# Designing a nanobody against HisH

The target is imidazole glycerol phosphate synthase subunit HisH from Cyanidium caldarium.

Target sequence: MKNIGIINCGMGNLHSVSNAISNIGFNPVIINASKDLVSFACSALVLPGVGSFDLAIDRLEKKNLIEPVKLWIQEDRPFVGICLGLQLLFEGSDEGSKPGLKIFNGYVSQFKHSLVKKVPHMGWNKLYFNRFNTIDNLVPHYFHYDLQPWAYFVHSYYIEPKDCYTFNTTSLTFYGKQKIVSSISYNNILATQFHPEKSGLFGLFILKRFLSSY

Starting nanobody, numbered sequentially along the chain: EVQLVESGGGLVQAGGSLRLFCAASGFTFSSYVMAWLRQAPGKRREWVAMINTGGETDYADSVKDRFTISRDNAKNTVSLQMNSLKPEDTAIYFCAAEVWYTGSYIYTDYWGQGTQVTVSS

Folding the sequences together gives this model.
Amino acid sequence: MKNIGIINCGMGNLHSVSNAISNIGFNPVIINASKDLVSFACSALVLPGVGSFDLAIDRLEKKNLIEPVKLWIQEDRPFVGICLGLQLLFEGSDEGSKPGLKIFNGYVSQFKHSLVKKVPHMGWNKLYFNRFNTIDNLVPHYFHYDLQPWAYFVHSYYIEPKDCYTFNTTSLTFYGKQKIVSSISYNNILATQFHPEKSGLFGLFILKRFLSSY
Amino acid sequence: EVQLVESGGGLVQAGGSLRLFCAASGFTFSSYVMAWLRQAPGKRREWVAMINTGGETDYADSVKDRFTISRDNAKNTVSLQMNSLKPEDTAIYFCAAEVWYTGSYIYTDYWGQGTQVTVSS
Repeated sequence: MKNIGIINCGMGNLHSVSNAISNIGFNPVIINASKDLVSFACSALVLPGVGSFDLAIDRLEKKNLIEPVKLWIQEDRPFVGICLGLQLLFEGSDEGSKPGLKIFNGYVSQFKHSLVKKVPHMGWNKLYFNRFNTIDNLVPHYFHYDLQPWAYFVHSYYIEPKDCYTFNTTSLTFYGKQKIVSSISYNNILATQFHPEKSGLFGLFILKRFLSSY
Repeated sequence: EVQLVESGGGLVQAGGSLRLFCAASGFTFSSYVMAWLRQAPGKRREWVAMINTGGETDYADSVKDRFTISRDNAKNTVSLQMNSLKPEDTAIYFCAAEVWYTGSYIYTDYWGQGTQVTVSS
């Protein structure tokens, strides 16, 4: 049974993420310091999160986890970002003033009232896939049931990547008139704006297929 | 400005063949997944064939083994060889870039004006 490290940004969804990881056949371990990565011999790392962009960055700094997480990704080791964990991979956010991890070029923007009527974007919404991308390969069994894939969203900010190449964009979602990049993949990174741990069998399937590939 | 211009459509008898061409401009062609879509009268637009940047292909079940998509990154063109044509292949055929789908529903920002293919019995 492989150990999957779940980074503790001091957020309440650690329980839901831990349960999802257990349900798909892996051993969830909580990462509070860089030594935990070594002690547990983690095979993959999950950066979950809800709440404030700046607070999450501050907590990672306090725990001395900023550089270990960047190194993990630089070494092309399996990594999953969930909701705020996706946003932290970018340069910064309208939500705050602290720089993100700067793994990807782009910024995190606030929803515009002219394009959406209700903030946060909360609830189930559809995913649109592009053929031949990483997420599409993770969901072939889902199409056997002739179902539109739906996922659970709860967020007030969304990513705007600088690159127009689809290699980094694995799904889109539409909320009001706003087009949202709802998941990205690059090398051994999978990151989602939705919560796979709260997205039923679809979310568990994505996590299982991704984590089983390592 | 992104432009996709289709050509090669026409009238053909059942069992015949046609080759469609798409000329692309206004974007980095080699970086995009390309596709052929079609729309029959009174029907929803559906995808027909797709080809990724590395040359891997996929086809709708209805055209598999009869149609072949290919691309030429040096000329910024995509083609669709259509063999063993049937009356149900009658449609306007569109060249598209970056097709997104959910179930049978299709979204793309980039598609051409289309070229008519008519297959007579």

All structures and outcomes here are a model's predictions, unverified by measurement.

## The loops facing target residues 128 to 132

How does swapping binder valine 33 to tyrosine, tryptophan 100 to phenylalanine and tyrosine 101 to tryptophan alter the interaction?

Result: The predicted interaction is about the same, so the starting design remains the current lead. Tyr33 gains a hydrogen bond to target Asn130, while position 100 loses target Thr170 and position 101 its hydrogen bond to target Asp136. Binder Asp58 also loses its salt bridge to target Arg131. Gains and losses may cancel.

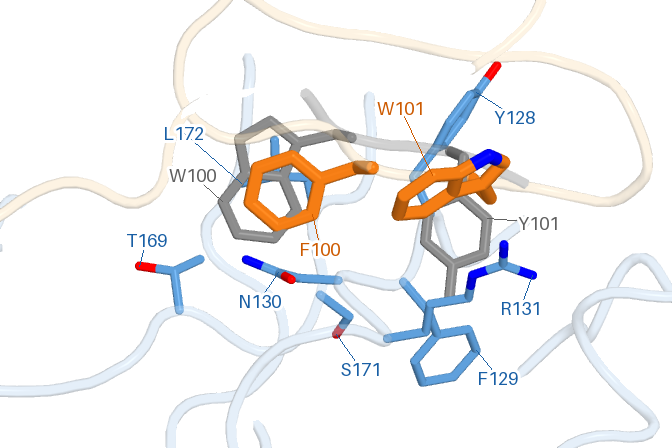
Tryptophan 100 to phenylalanine and tyrosine 101 to tryptophan near target Tyr128 to Arg131, with old side chains gray, new ones orange and target residues blue. Only one of the repeated predictions is pictured each time, with dashes for its possible hydrogen bonds; the text counts only contacts that most of the models share.

With methionine 50 to tyrosine, aspartate 58 to tryptophan and aspartate 109 to tryptophan, does the binder become less sticky?

Result: Yes, it is predicted to be less sticky, and the variant is dropped. In the lead, Met50 touches target Arg131 and Phe132, while Asp58 and Asp109 form salt bridges with target Arg131 and Lys179. The variant cannot be placed reliably, so blaming the lost charges is only an inference.

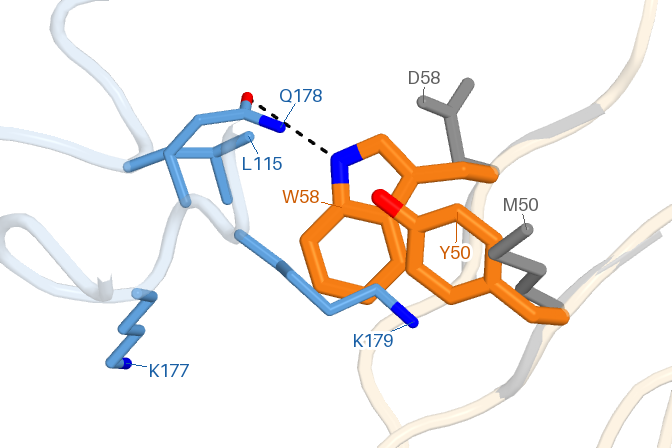
Aspartate 58 to tryptophan and methionine 50 to tyrosine, with the old binder overlaid on the new pose, near target Leu115 and Lys177 to Lys179.

What happens to binding with tyrosine 32 to histidine, valine 33 to phenylalanine, tyrosine 101 to phenylalanine, serine 104 to lysine and isoleucine 106 to phenylalanine?

Result: Predicted binding increases, and this variant becomes the current lead. Phe33 reaches target Asn130 as well as Phe132. Phe101 gives up the hydrogen bond to target Asp136 but keeps its backbone bond to Phe129. Lys104 grazes target Asp146, while His32 and Phe106 make no lasting contact. The broader ring at 33 may help, but no swap can be credited alone.

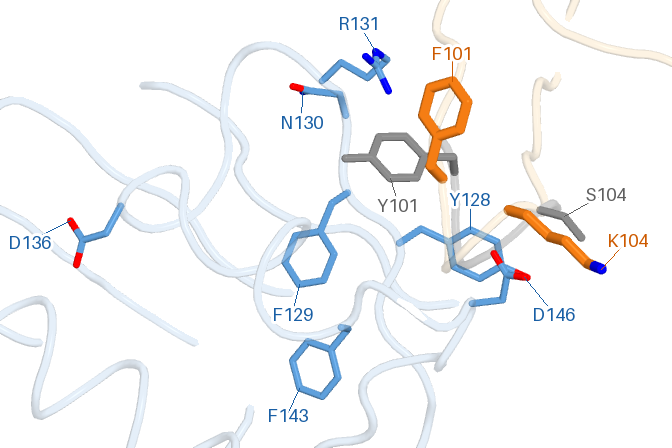
Tyrosine 101 to phenylalanine and serine 104 to lysine near target Phe129, Arg131, Asp136 and Asp146.

Is swapping tryptophan 100 to methionine and lysine 104 to tyrosine likely to improve, impair or maintain binding?

Result: It is expected to impair binding severely, so the lead stands. Trp100 lies across target Tyr128, Phe129, Asn130, Thr169, Ser171 and Leu172. The variant has no dependable pose. Since phenylalanine was tolerated at 100, this surface may need a flat ring, though Tyr104 could share the blame.

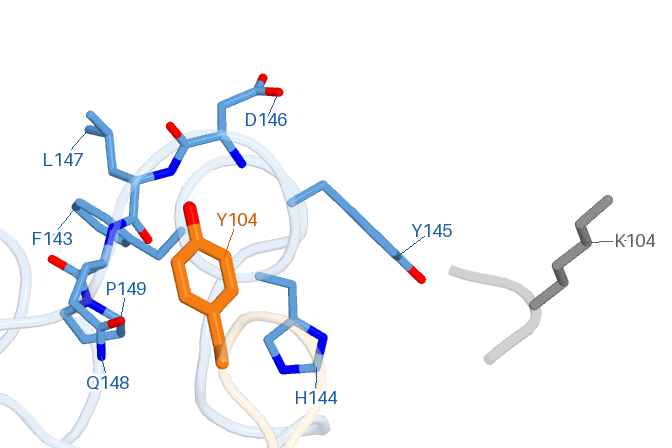
Lysine 104 to tyrosine, with the old binder overlaid on the new pose, near target Phe143 to Pro149.

## The rim of the interface

How do glutamate 56 to tyrosine, lysine 104 to serine and tyrosine 105 to aspartate alter the interaction?

Result: The modelled interaction is essentially unaltered, and the swaps are not kept. Position 56 only skims target Phe132 either way. Faint contacts from 104 and 105 to target Asp146 and Gln148 disappear, while binder Val99 regains a backbone hydrogen bond to target Asn130.

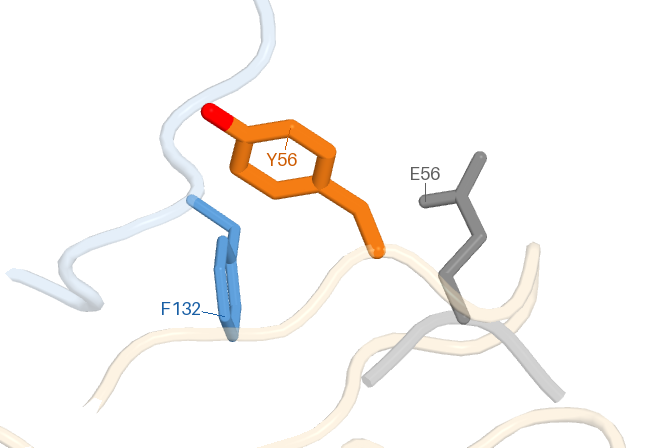
Glutamate 56 to tyrosine beside target Phe132.

Do valine 99 to isoleucine and lysine 104 to serine make the binder less sticky?

Result: No, it is predicted to be about equally sticky, and the lead is unchanged. Ile99 brushes target Phe129 as well as Asn130, and Ser104, like the lysine, only just reaches target Asp146. Such marginal contacts probably contribute little.

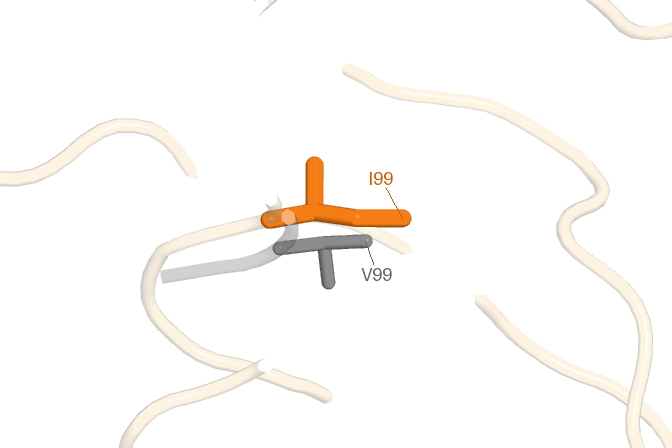
Valine 99 to isoleucine, with no target residue near enough to draw.

What happens to binding with glutamate 56 to tyrosine and tyrosine 105 to glutamate?

Result: Computed binding increases slightly, and both swaps enter the current lead. Glu105 trades a glancing contact with target Gln148 for a salt bridge to Lys126, and binder Tyr107 regains target Lys179. Position 56 still only skims target Phe132. Aspartate at 105 made no such bridge, so glutamate's extra reach may matter.

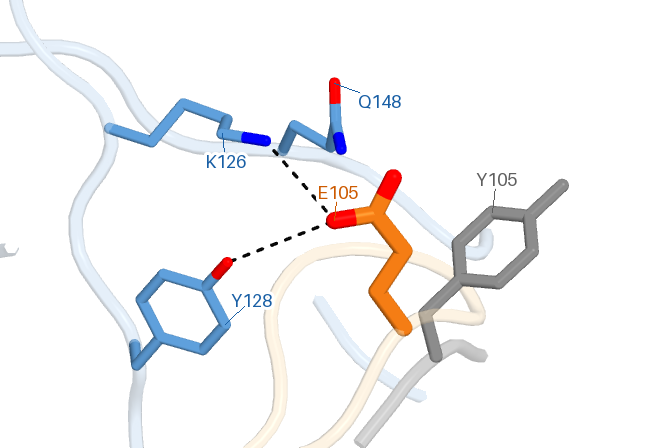
Tyrosine 105 to glutamate near target Lys126, Tyr128 and Gln148.

## Around target Phe132 and Phe174

Would phenylalanine 27 to leucine, phenylalanine 33 to leucine, asparagine 52 to leucine, threonine 57 to tyrosine and tyrosine 107 to leucine improve, impair or maintain binding?

Result: They are predicted to impair it greatly and are discarded. In the lead, Phe33 and Asn52 rest against target Phe132, and Tyr107 against target Tyr128, Phe174 and Lys179. Losing aromatic surface is a plausible cause, but without a trustworthy pose the contacts cannot settle it.

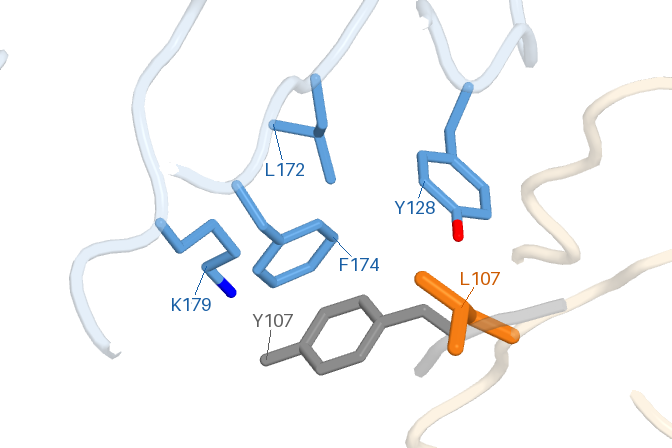
Tyrosine 107 to leucine near target Tyr128, Leu172, Phe174 and Lys179.

How do isoleucine 51 to tyrosine, threonine 102 to methionine, lysine 104 to tryptophan and tyrosine 107 to aspartate alter the interaction?

Result: The predicted interaction is sharply diminished, and the lead stays. The swaps remove Thr102, which hydrogen-bonds to the backbone of target Leu127, Lys104 beside target Asp146, and again the Tyr107 ring. Aspartate may suit the surface around target Phe174 poorly, but the variant's placement is too uncertain to tell.

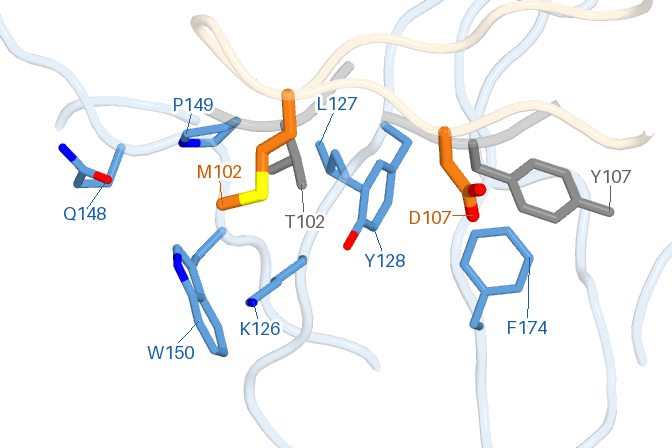
Threonine 102 to methionine and tyrosine 107 to aspartate near target Leu127, Tyr128, Trp150 and Phe174.

## Around target Arg131 and Tyr165

Is the binder less sticky with serine 31 to aspartate, methionine 50 to leucine, tyrosine 56 to glutamate, aspartate 65 to glycine and alanine 97 to threonine?

Result: No, it is predicted to be stickier, and it becomes the current lead. Asp31 now meets target Tyr165, and the restored Glu56 settles against target Phe132. Leu50 keeps methionine's contacts with target Arg131 and Phe132. Neither Gly65 nor Thr97 consistently touches the target.

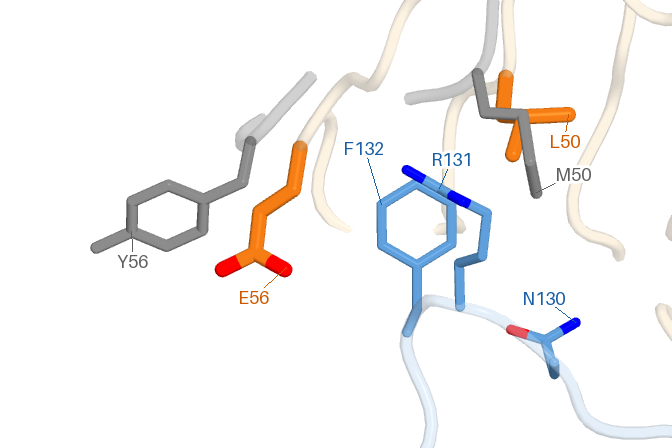
Methionine 50 to leucine and tyrosine 56 to glutamate near target Asn130, Arg131 and Phe132.

What happens to binding on reverting aspartate 31 to serine, leucine 50 to methionine and glycine 65 to aspartate?

Result: Predicted binding roughly stays put, so the lead is retained. Ser31 has a lighter contact with target Tyr165, and Met50 touches the same residues as leucine. This suggests the preceding gain came from Glu56, Thr97 or both.

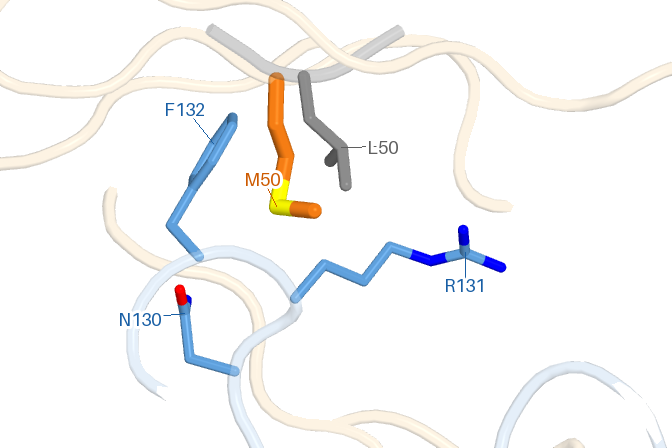
Leucine 50 to methionine near target Asn130, Arg131 and Phe132.

Does aspartate 58 to tryptophan alone improve, impair or maintain binding?

Result: It impairs modelled binding and is not kept. Trp58 keeps target Phe132 and adds Phe143 and His144, but forfeits the salt bridge to Arg131. Binder Trp47 and Leu50 lose that arginine too. The added surface apparently cannot replace the charge pair and its surrounding contacts.

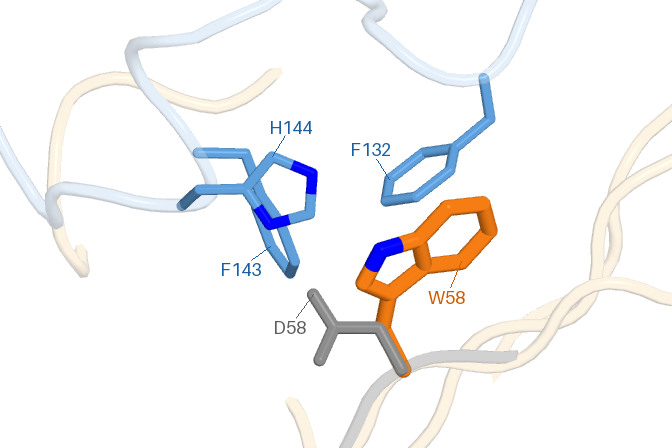
Aspartate 58 to tryptophan, with the old binder overlaid on the new pose, near target Phe132, Phe143 and His144.

## Along target residues 142 to 150

How does threonine 102 to tryptophan alter the interaction?

Result: The predicted interaction is enhanced, and the swap joins the current lead. Threonine touched target Tyr128 and bonded to the Leu127 backbone. Tryptophan spreads over target Lys126, Tyr128, Gln148, Pro149 and Trp150, and hydrogen-bonds to the Pro149 backbone. Binder Glu105 gains a hydrogen bond to target Tyr128 as binder Tyr107 loses that contact. The large indole probably fills space that threonine left open while still donating a hydrogen bond.

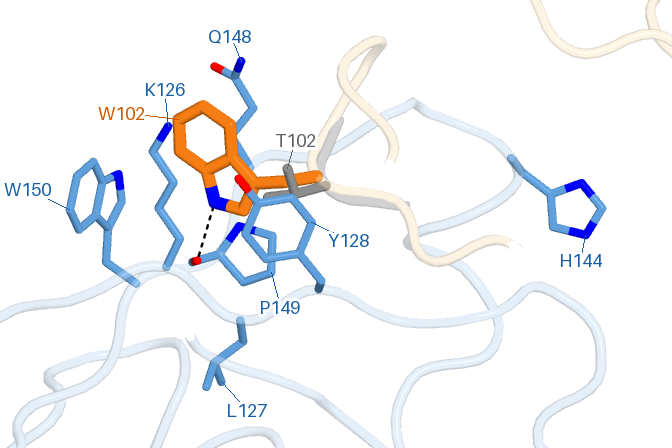
Threonine 102 to tryptophan near target Lys126, Tyr128, Gln148, Pro149 and Trp150.

With aspartate 31 to glutamine, aspartate 58 to tyrosine and lysine 104 to arginine, does the binder become less sticky?

Result: Yes, it is expected to be less sticky, and the lead holds. Gln31 loses target Tyr165. Tyr58 reaches target Tyr142 and Arg104 reaches target Tyr145, but the salt bridges from these positions to target Arg131 and Asp146 are gone. This fits the earlier cost of replacing Asp58, though the other swaps may contribute.

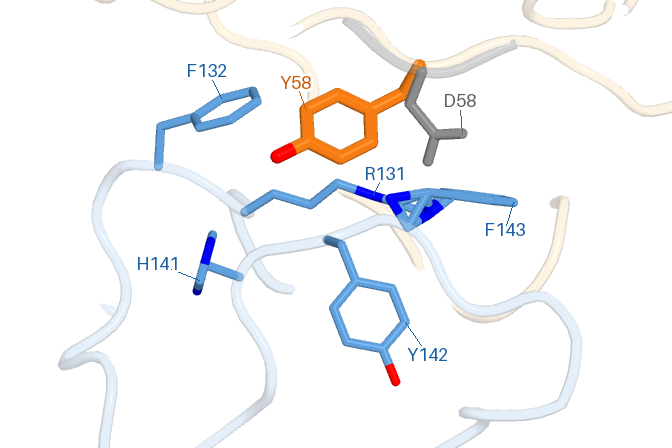
Aspartate 58 to tyrosine, with the old binder overlaid on the new pose, near target Arg131, Phe132 and Tyr142.

## The whole interface

The best design is the lead that gained Trp102. It is predicted to bind far better than the start, with a confidently modelled interface.

Its sequence: EVQLVESGGGLVQAGGSLRLFCAASGFTFSDHFMAWLRQAPGKRREWVALINTGGETDYADSVKGRFTISRDNAKNTVSLQMNSLKPEDTAIYFCATEVWFWGKEFYTDYWGQGTQVTVSS

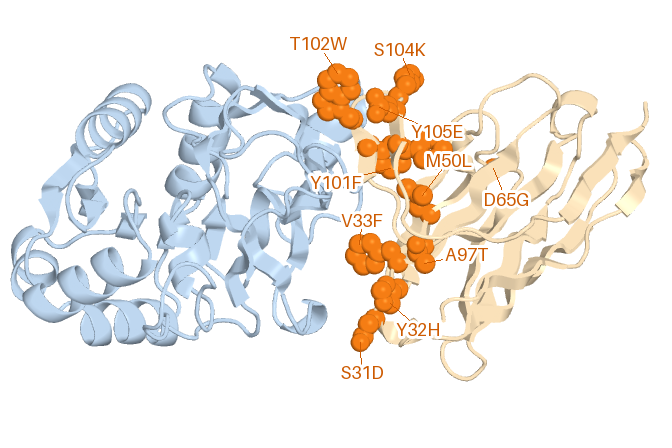
The final complex, with the target pale blue, the binder pale orange and side chains that differ from the start as orange spheres.

The predictions favor an aromatic CDR3 loop on the binder. Trp100 covers the target strands around Tyr128 and Leu172, Trp102 reaches target Pro149 and Trp150, and Tyr107 lies by target Phe174. Position 101 keeps its backbone bond to target Phe129 with each ring tried. Binder Phe33 and either leucine or methionine at 50 suit target Phe132.

They also favor matching charges, most clearly binder Asp58 opposite target Arg131. Binder Glu105, Lys104 and Asp109 pair with target Lys126, Asp146 and Lys179 respectively, though their individual worth is less certain.

The predictions argue against a bulky aromatic at 58. They also caution against losing the rings at 100 and 107, although those swaps only ever come alongside others.